# A helical minibinder against a zinc resistance-associated protein

The starting design is a 73-residue minibinder with three helices, the third of which lies along a largely hydrophobic face of the target, a zinc resistance-associated protein from Burkholderiales. Every structure and outcome here is a computational prediction, and nothing has been measured in an assay.

Target sequence: MNFFRRWHAHHEFRHHFGDGHHGHHFSRHADGFAHLLLARVGARLDLDDAQRRRFAAWVEQVQQQRDALTALARAPQLAALVAGEQFQREQAQQLLHARLDAMRAAGPDVIDAFAEFFDSLDDEQRQAMRFMTQRSGAAGASQSAGQNGPRHAPTAAD

Starting binder: GGGGLSEDEIIEAALEAFETTMAMVDAGDENAVETYEESMDEIYEQAPDDLKPRVESIRFMQELHLMIFAPPN

A model of the two together, with the target as the first chain:
């Protein structure tokens, strides 16, 4: 690992470019990263407006499910389980079942939104998506560089 | 080689940027998204042209993960 090179390059970048990059401040970090993801996929796949809207719809579905799970974890019903002198076993089971049912009910909508996006892609866009998700160079995400598309460097870190 | 980052250096730098970003998100730092983007832009610019698509794929995966798993503010 070249720790000093990374550190030095980071400081050099700030001095040379200044800090005039993106000034977007999102109230939720997830919204900011969603913005970056939407822009990246749109540019890399050269999405048209309808395809961009379909991808954004899927992102919104994912964020709604994440928010719903977070809200469930903070529900006053959790505090009620331990508020008395005995643990509320039946209430805990009912809360667990309600959470599982909510996840089961939401799954098809999330899957359908991604399918509507993916099925709207042409052959070149699908190949770009496959490249980004296969062996996409994340160091720990894939075991093998495998037979990535021709002309790509083999990244056989594994 | 020459004047650009190697593939291993790109991966290491991208993981460091990701870890730094997660730490900023956990601390509630409002500049987390901007700092991540600046770090990855720097890596992209230093990457050899034949490795720039690799940087873009790493950004895709990291941004997807951060959107899904970053805790609420």
């Amino acid at each position: 690992m070249n720790f000093f090179r990374r550190w030095h390059a980071h400081h050099e970048f700030r001095h040379h470019f200044g800090d005039g990059h993106h000034g977007h401040h999102f109230s939720r970090h997830a919204d900011g990263f969603a913005h970056l993801l939407l822009a990246r996929v749109g540019a890399r796949l050269d999405l048209d407006d309808a395809q961009r809207r379909r991808f954004a719809a899927w992102v919104e579905q994912v964020q709604q499910q994440r928010d719903a799970l977070t809200a469930l974890a903070r529900a006053p019903q959790l505090a009620a389980l331990v508020a008395g002198e005995q643990f509320q076993r039946e209430q805990a089971q009912q809360l667990l079942h309600a959470r599982l049912d909510a996840m089961r009910a939401a799954g098809p909508d999330v899957i359908d939104a991604f399918a509507e996006f993916f099925d709207s892609l042409d052959d070149e866009q699908r190949q770009a998506m496959r490249f980004m998700t296969q062996r996409s160079g994340a160091a720990g995400a894939s075991q093998s560089a495998g037979q990535n598309g021709p002309r790509h460097a083999p990244t056989a870190a594994d | 080689g020459g004047g650009g980052l190697s593939e291993d250096e790109i991966i290491e730098a991208a993981l460091e940027a990701f870890e730094t970003t997660m730490a900023m998100v956990d601390a509630g730092d409002e500049n987390a998204v901007e700092t991540y983007e600046e770090s990855m832009d720097e890596i992209y610019e230093q990457a050899p042209d034949d490795l720039k698509p690799r940087v873009e794929s790493i950004r895709f995966m990291q941004e997807l993960h951060l959107m899904i798993f970053a805790p609420p503010n």

From helix 3, the binder's Phe60, Leu64 and Met67 gather around target Leu37, while its Glu56 and Glu63 form salt bridges with target Arg40. Helices 1 and 2 cover target His29, Phe33 and Leu36, and the C-terminal tail reaches target Ser27, Arg66 and Thr70.

Each round mutates the parent, meaning the best design so far. Residues belong to the binder unless they are introduced as the target's.

## The rim and the flanking helices

Round 1 tries p.Glu16Asp + p.Ser57Phe. Glu16 has no steady partner on the target, and Ser57 only grazes target Arg44, Phe131, Met132 and Ser136. The bottom line is much poorer predicted binding, so the parent stays. Phe57 rests on target Met132 and Thr133, but the binder shifts, taking Phe60 off target Thr133 and Leu64 off target Leu37. The added ring may crowd its neighbours out of position.

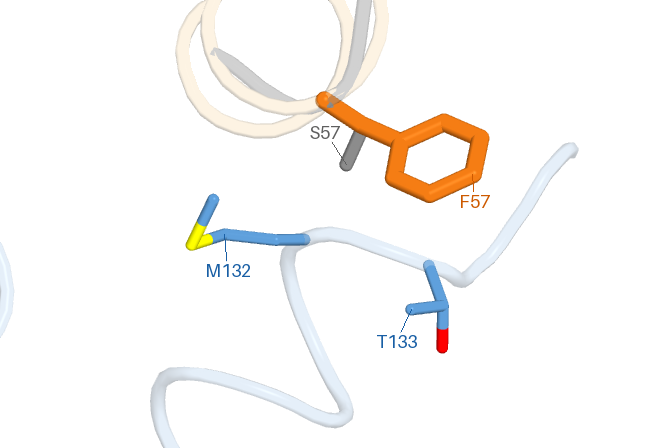
The p.Ser57Phe site, with the old side chain overlaid in gray, the new one in orange, and target Met132 and Thr133 in blue. Each close-up shows one of several predicted models, with close polar atoms joined by dashes; a bond that most other predictions lack is treated as absent in the text.

Round 2 brings p.Glu38Lys + p.Arg54Gln. Glu38 brushes target Asp19, and Arg54 skims the target loop from Arg135 to Gly137. Against the parent, predicted binding is about equivalent, and the pair is not kept. Gln54 hydrogen-bonds to target Arg135, while Lys38 finds no lasting partner. A bond at the rim probably gains little over one to water.

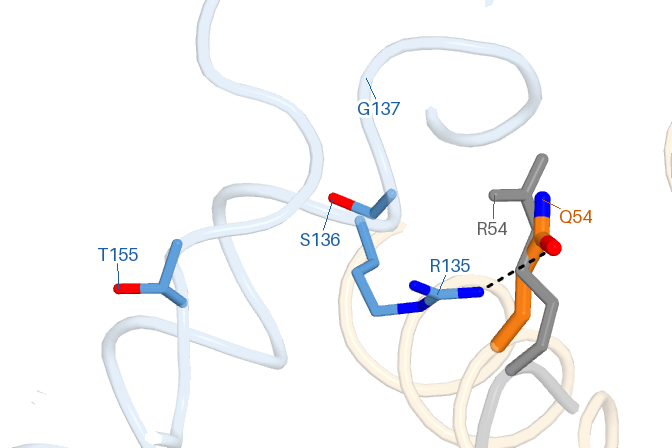
The p.Arg54Gln site with target Arg135, Ser136, Gly137 and Thr155.

Round 3 combines p.Glu9Tyr + p.Val33Phe + p.Glu37His. Glu9 is free of the target, Val33 nestles among target His29, Gly32, Phe33 and Leu36, and Glu37 leans on that same leucine. These mutations strongly disfavor binding in the model and are dropped. Tyr9 just reaches target Ala153, and His37 keeps the leucine contact. The binder's new Phe33 retains the valine's partners except target His29. It may be too large for this close approach, though the lost acid at 37 could also matter.

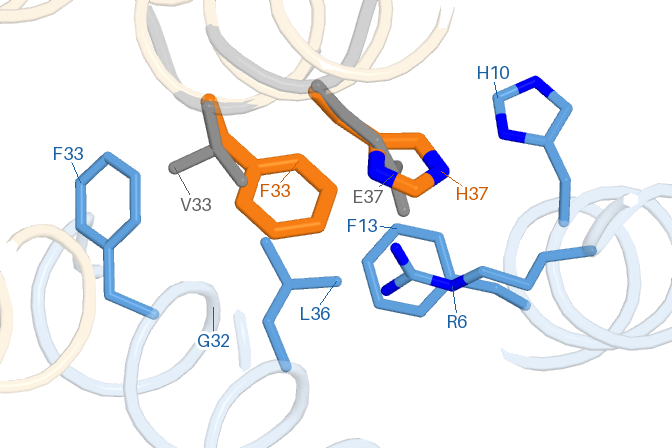
An overlay of p.Val33Phe + p.Glu37His near target Gly32, Phe33 and Leu36.

In round 4 the binder is changed by p.Glu38Leu + p.Glu42Ser, two helix 2 positions whose only link to the target is a glancing one, from Glu38 to target Asp19. What follows for predicted binding is essentially no net effect, and the parent stands. Neither new residue engages the target, which presumably explains the indifference.

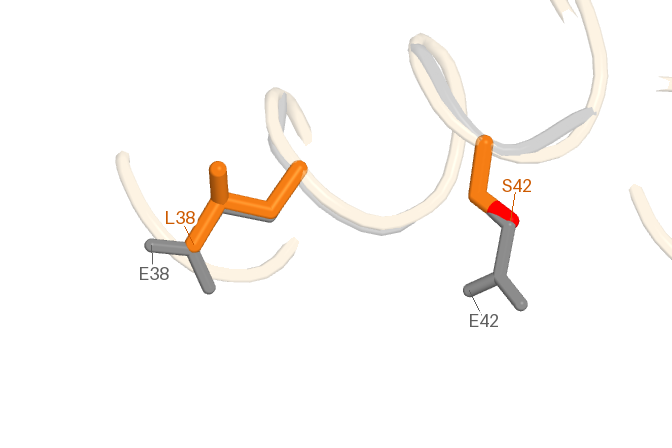
An overlay of p.Glu38Leu + p.Glu42Ser, with no target residue near enough to draw.

## Helix 3, the tail and the target's arginines

Round 5 introduces p.Arg54Leu + p.Glu56Asp + p.Asn73Asp. Arg54 lies loosely by the target's Arg135 loop, Glu56 pairs with target Arg40 and touches target Arg44, and Asn73 hydrogen-bonds to the target's His29 and Ser27 backbone. With these in place the binder is predicted to bind better, and it becomes the parent. Asp56 now forms its salt bridge with target Arg44, Asp73 makes one with target Arg28, and Leu54 has no steady contact. Adding an acid and removing a base plausibly suits this arginine-rich surface, but no single mutation can claim the gain.

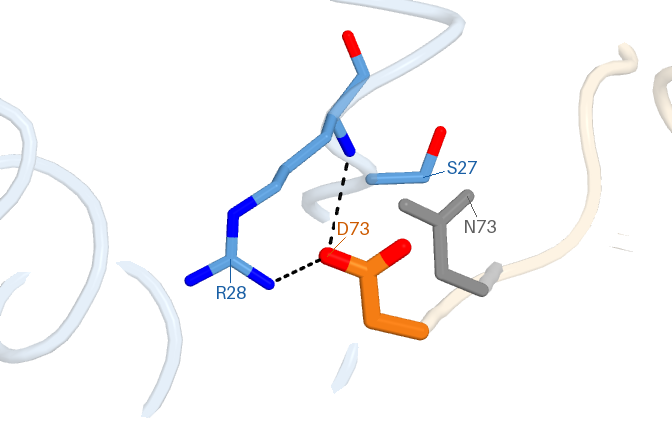
An overlay of p.Asn73Asp beside target Ser27 and Arg28.

Round 6 makes p.Arg59Phe + p.Met61His. Arg59 lies against target Arg40, like charge beside like, and Met61 has no settled contact. After these mutations the binder is expected to hold on more tightly than the parent, and both carry forward. Phe59 lies against target Arg40, and His61 hydrogen-bonds to the backbone of target Thr133. Trading repulsion for an aromatic face could help, as could the new polar anchor.

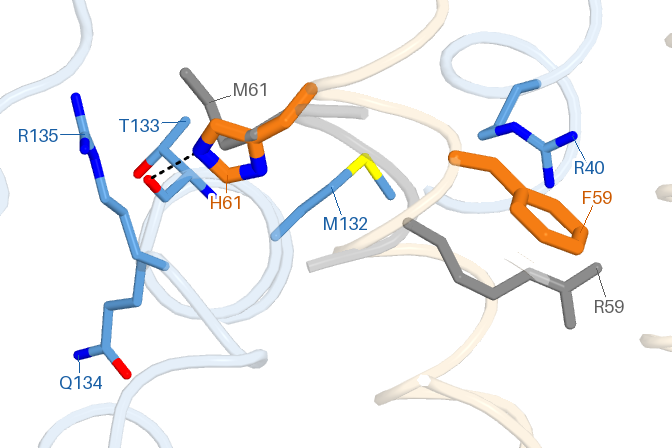
The p.Arg59Phe + p.Met61His sites with target Arg40 and the target stretch from Met132 to Arg135.

## The middle of the interface

Round 7 tests p.Glu37Met + p.Leu66Tyr, where Glu37 touches target Leu36 and Leu66 touches target Phe33. The upshot is poorer predicted binding, and neither is kept. Met37 preserves its contact and Tyr66 extends to target His29 and Ala30, but Val25 and Met67 leave target Phe33, and Ile68 leaves target Val62. The tyrosine may win its contacts at the expense of the surrounding packing.

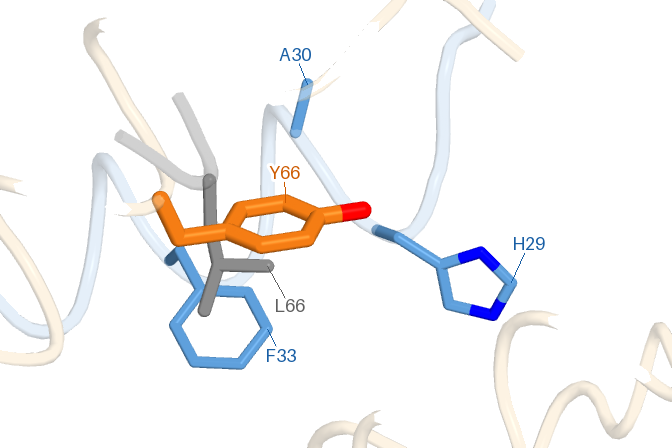
The p.Leu66Tyr site with target His29, Ala30 and Phe33.

Round 8 takes p.Glu37Gln + p.Glu63Met. Both glutamates touch target Leu36, and Glu63 also lies on target Leu37 and bridges to target Arg40. Set against the parent, this variant is computed to be weaker and is discarded. Gln37 stays on its leucine, while Met63 contacts target Phe33, Leu36 and Leu37. Asp41 picks up the arginine and Phe59 reaches both target leucines, but Val33, Met67 and Ala70 lose packing. Methionine may be too bulky here, or the charge at 37 may be missed.

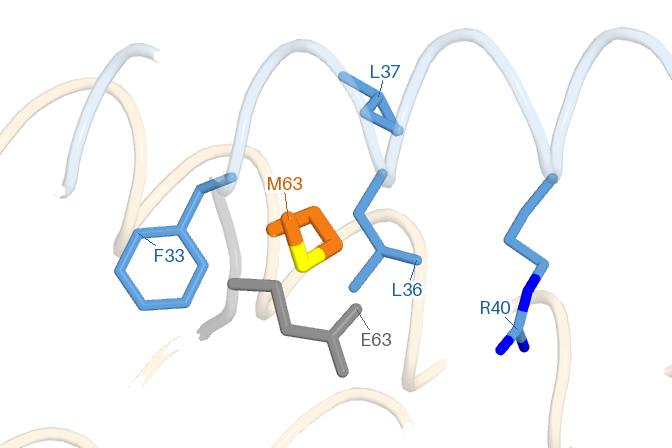
The p.Glu63Met site among target Phe33, Leu36, Leu37 and Arg40.

Round 9 pairs p.Met22Lys + p.Glu63Ala. Met22 makes no regular target contact, and Glu63 again starts against target Leu36, Leu37 and Arg40. The pair favors binding in the model and gives the new parent. Lys22 stays clear of the target, and Ala63 touches only target Leu37. Asp41 bridges to target Arg40 and Phe59 settles onto target Leu36 and Leu37, but that also happens in round 8, so it cannot be the whole explanation. My reading is that a small residue at 63, with Glu37 retained, allows this arrangement without crowding, although an effect of Lys22 is not excluded.

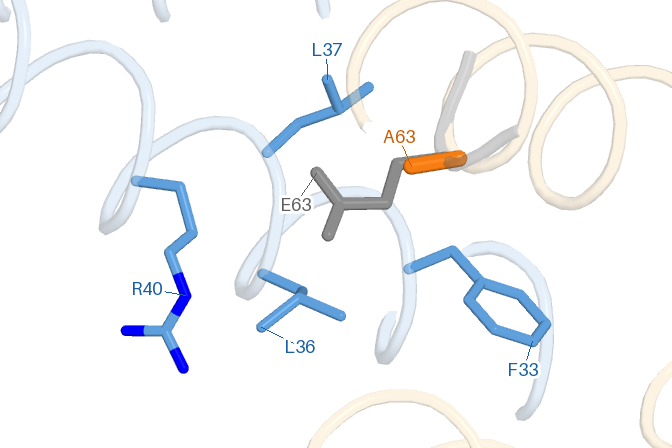
The p.Glu63Ala site among target Phe33, Leu36, Leu37 and Arg40.

## Along helix 3 and its neighbours

Round 10 alters the binder by p.Val33Thr + p.His61Arg + p.Met67Gly. Val33 meets target His29, Gly32 and Phe33, and His61 bonds to the backbone of target Thr133 and Gln134. Met67 sits among target Ala30, Ala34, Leu37, Val59, Val62 and Gln63. The predicted consequence is severe impairment, so the parent remains. Thr33 exchanges target His29 for Leu36, Arg61 merely brushes target Ser136, and Gly67 offers only a backbone hydrogen bond to target Gln63. Emptying the methionine's pocket is a likely cost, inseparable here from losing the histidine's bonds.

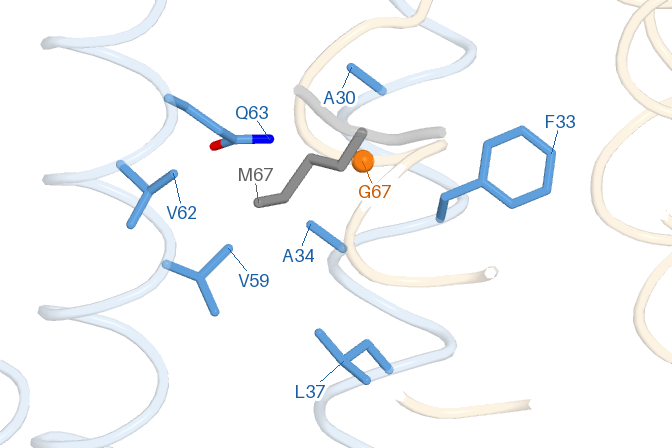
The p.Met67Gly site with target Ala30, Ala34, Leu37, Val59, Val62 and Gln63.

Round 11 applies p.Thr21Glu + p.Asp56His. Thr21 rests on target Phe33, and Asp56 is paired with target Arg44. With these mutations in place the binder is expected to bind far worse, and they are set aside. Glu21 gains a hydrogen bond to target His29, but Asp29 loses its own, and Val25 and Leu64 give up packing. His56 touches the arginine without a salt bridge. Both the missing ion pair and a charge pressed against target Phe33 could be costly.

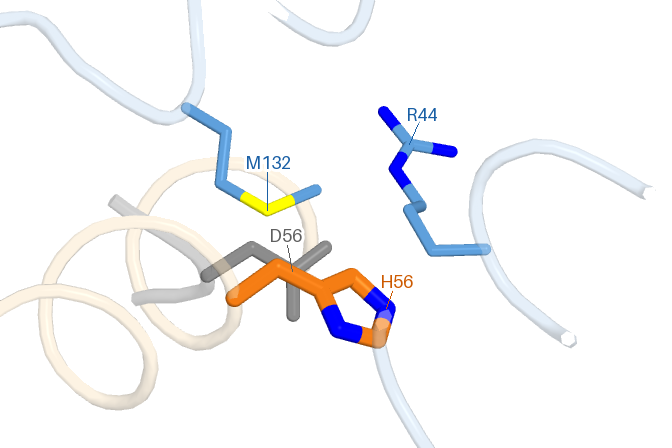
The p.Asp56His site with target Arg44 and Met132.

Round 12 is p.Glu30Arg + p.Glu37Asp + p.Leu64Glu. Glu30 grazes target His29, Glu37 touches target Leu36 and by now bridges to target Arg40, and Leu64 lies against target Leu37 and Trp58. Afterwards the modelled binder holds on more loosely than the parent, which is retained. Arg30 remains peripheral and Asp37 keeps the salt bridge, but Glu64 leaves the hydrophobic patch for target Thr155, while Met67 slips off target Ala30 and Val59. A carboxylate probably fits poorly where the leucine sits.

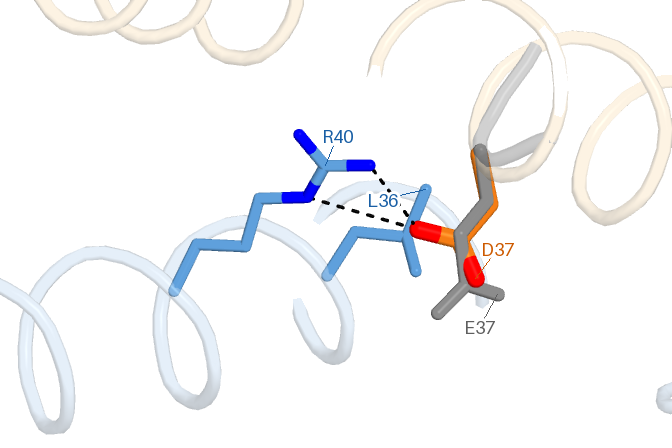
An overlay of p.Glu37Asp beside target Leu36 and Arg40.

## The tail and the adjoining helical face

Round 13 tries p.His61Arg + p.Ala70Asp. His61 holds the backbone of target Thr133 and Gln134, while Ala70 touches target His29 and Ala30 and bonds through its own backbone to target Arg66. The net result is poorer predicted binding, with no change of parent. Arg61 loses the histidine's bonds and ends up beside the like charge of target Arg135. Asp70 gains a hydrogen bond to the backbone of target Ala30, but Leu64, Met67 and Phe69 lose packing. Repulsion and a disturbed hydrophobic face may both contribute.

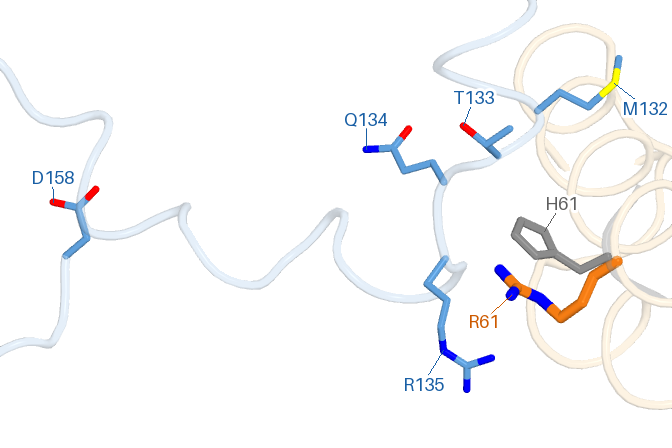
The p.His61Arg site with target Met132, Thr133, Gln134 and Arg135.

Round 14 combines p.Leu64Glu + p.Pro71Met + p.Asp73Glu. Leu64 contacts target Leu37 and Trp58, the Pro71 backbone bonds to target Ser27, and Asp73 runs along target Phe26, Ser27 and Arg28. Compared with the parent, predicted binding is far weaker, and the set is dropped. Glu64 keeps only the tryptophan, Met71 moves to target Arg66 and Thr70, and Glu73 has no stable partner. The tail seems to lose its mooring, on top of any penalty for a charge at 64.

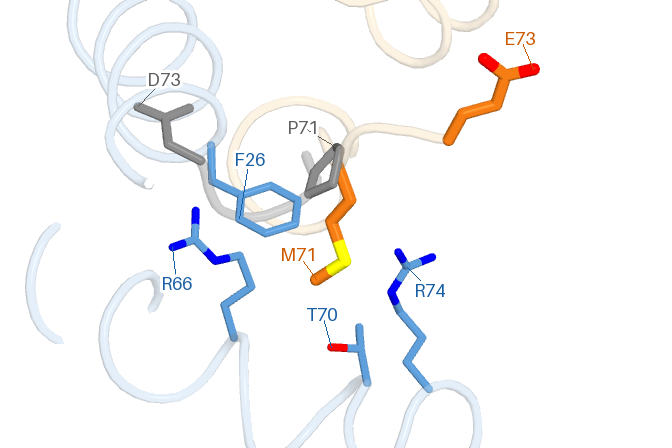
An overlay of p.Pro71Met + p.Asp73Glu with target Phe26, Arg66, Thr70 and Arg74.

Round 15 brings p.Tyr36Trp + p.Leu64Arg + p.Ala70Asp. Tyr36 covers target Phe33 and Leu36, Leu64 meets target Leu37 and Trp58, and Ala70 sits by target His29, Ala30 and Arg66. Together these mutations are predicted to disfavor binding heavily, and none is kept. The variant cannot be placed reliably on the target, so there are no new contacts to explain the result. It is at least consistent with position 64 tolerating neither sign of charge.

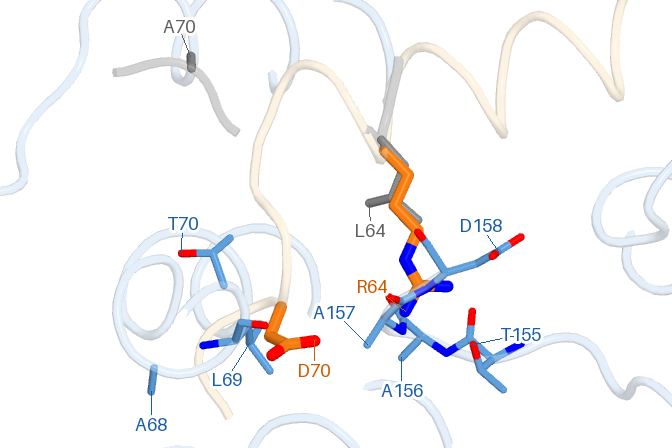
The p.Leu64Arg + p.Ala70Asp sites, laid onto the parent's pose, with target Ala68 to Thr70 and Thr155 to Asp158.

Round 16 changes the binder by p.Phe59Tyr + p.Phe60Tyr + p.Ile68Phe. Phe59 lies on target Leu36, Leu37 and Arg40, Phe60 among target Leu37, Val41, Met129, Met132 and Thr133, and Ile68 by target Val62 and Arg66. What follows in the model is impaired binding, and the parent stays. Tyr60 keeps the same neighbours and Phe68 adds packing against target Arg66, but Tyr59 and Met67 both lose target Leu37. Hydroxyl groups may be unwelcome in these nonpolar surroundings, or the larger residue at 68 may nudge the helix.

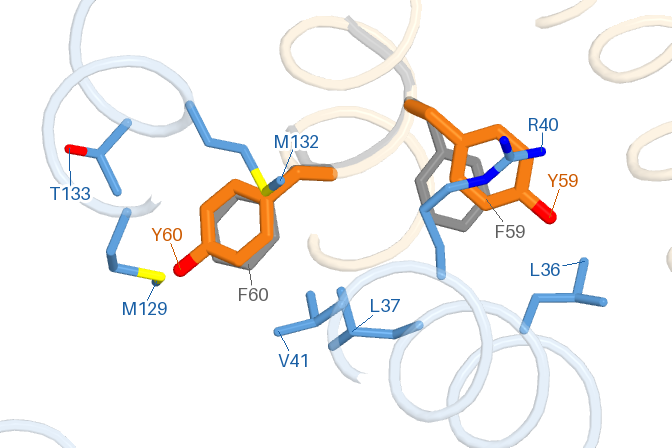
An overlay of p.Phe59Tyr + p.Phe60Tyr with target Leu36, Leu37, Arg40, Val41, Met129, Met132 and Thr133.

## The whole interface

The best design is the one from round 9, predicted to bind far better than the start and modelled with a confident interface. It carries p.Met22Lys + p.Arg54Leu + p.Glu56Asp + p.Arg59Phe + p.Met61His + p.Glu63Ala + p.Asn73Asp.

Final binder: GGGGLSEDEIIEAALEAFETTKAMVDAGDENAVETYEESMDEIYEQAPDDLKPLVDSIFFHQALHLMIFAPPD

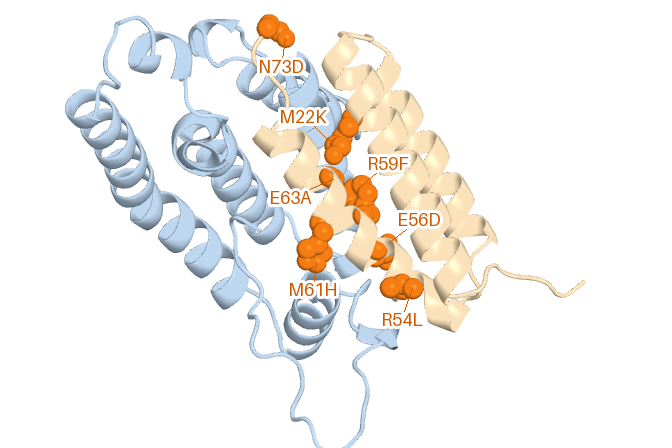
The final complex, with the target in pale blue, the binder in pale orange and the side chains that differ from the start as orange spheres.

Because the mutations come in groups, preferences at single positions are inferences. The predictions favor a hydrophobic helix 3 face centred on target Leu37, with phenylalanines at 59 and 60, a small residue at 63, leucine at 64 and a long nonpolar side chain at 67. Alongside it, Thr21, Val25, Val33, Tyr36 and Leu66 cover target Phe33.

Around that core, they favor acids at 37 and 41 for target Arg40, aspartate at 56 for target Arg44, histidine at 61 for the target backbone at Thr133 and Gln134, and a tail with Pro71 and Asp73 lying along target Phe26 to Arg28. They argue against arginine at 59 or 61, charge at 21, 64 or 70, extra bulk at 33, 57, 63 or 66, and a vacant pocket at 67. Positions 38 and 42 appear to matter little.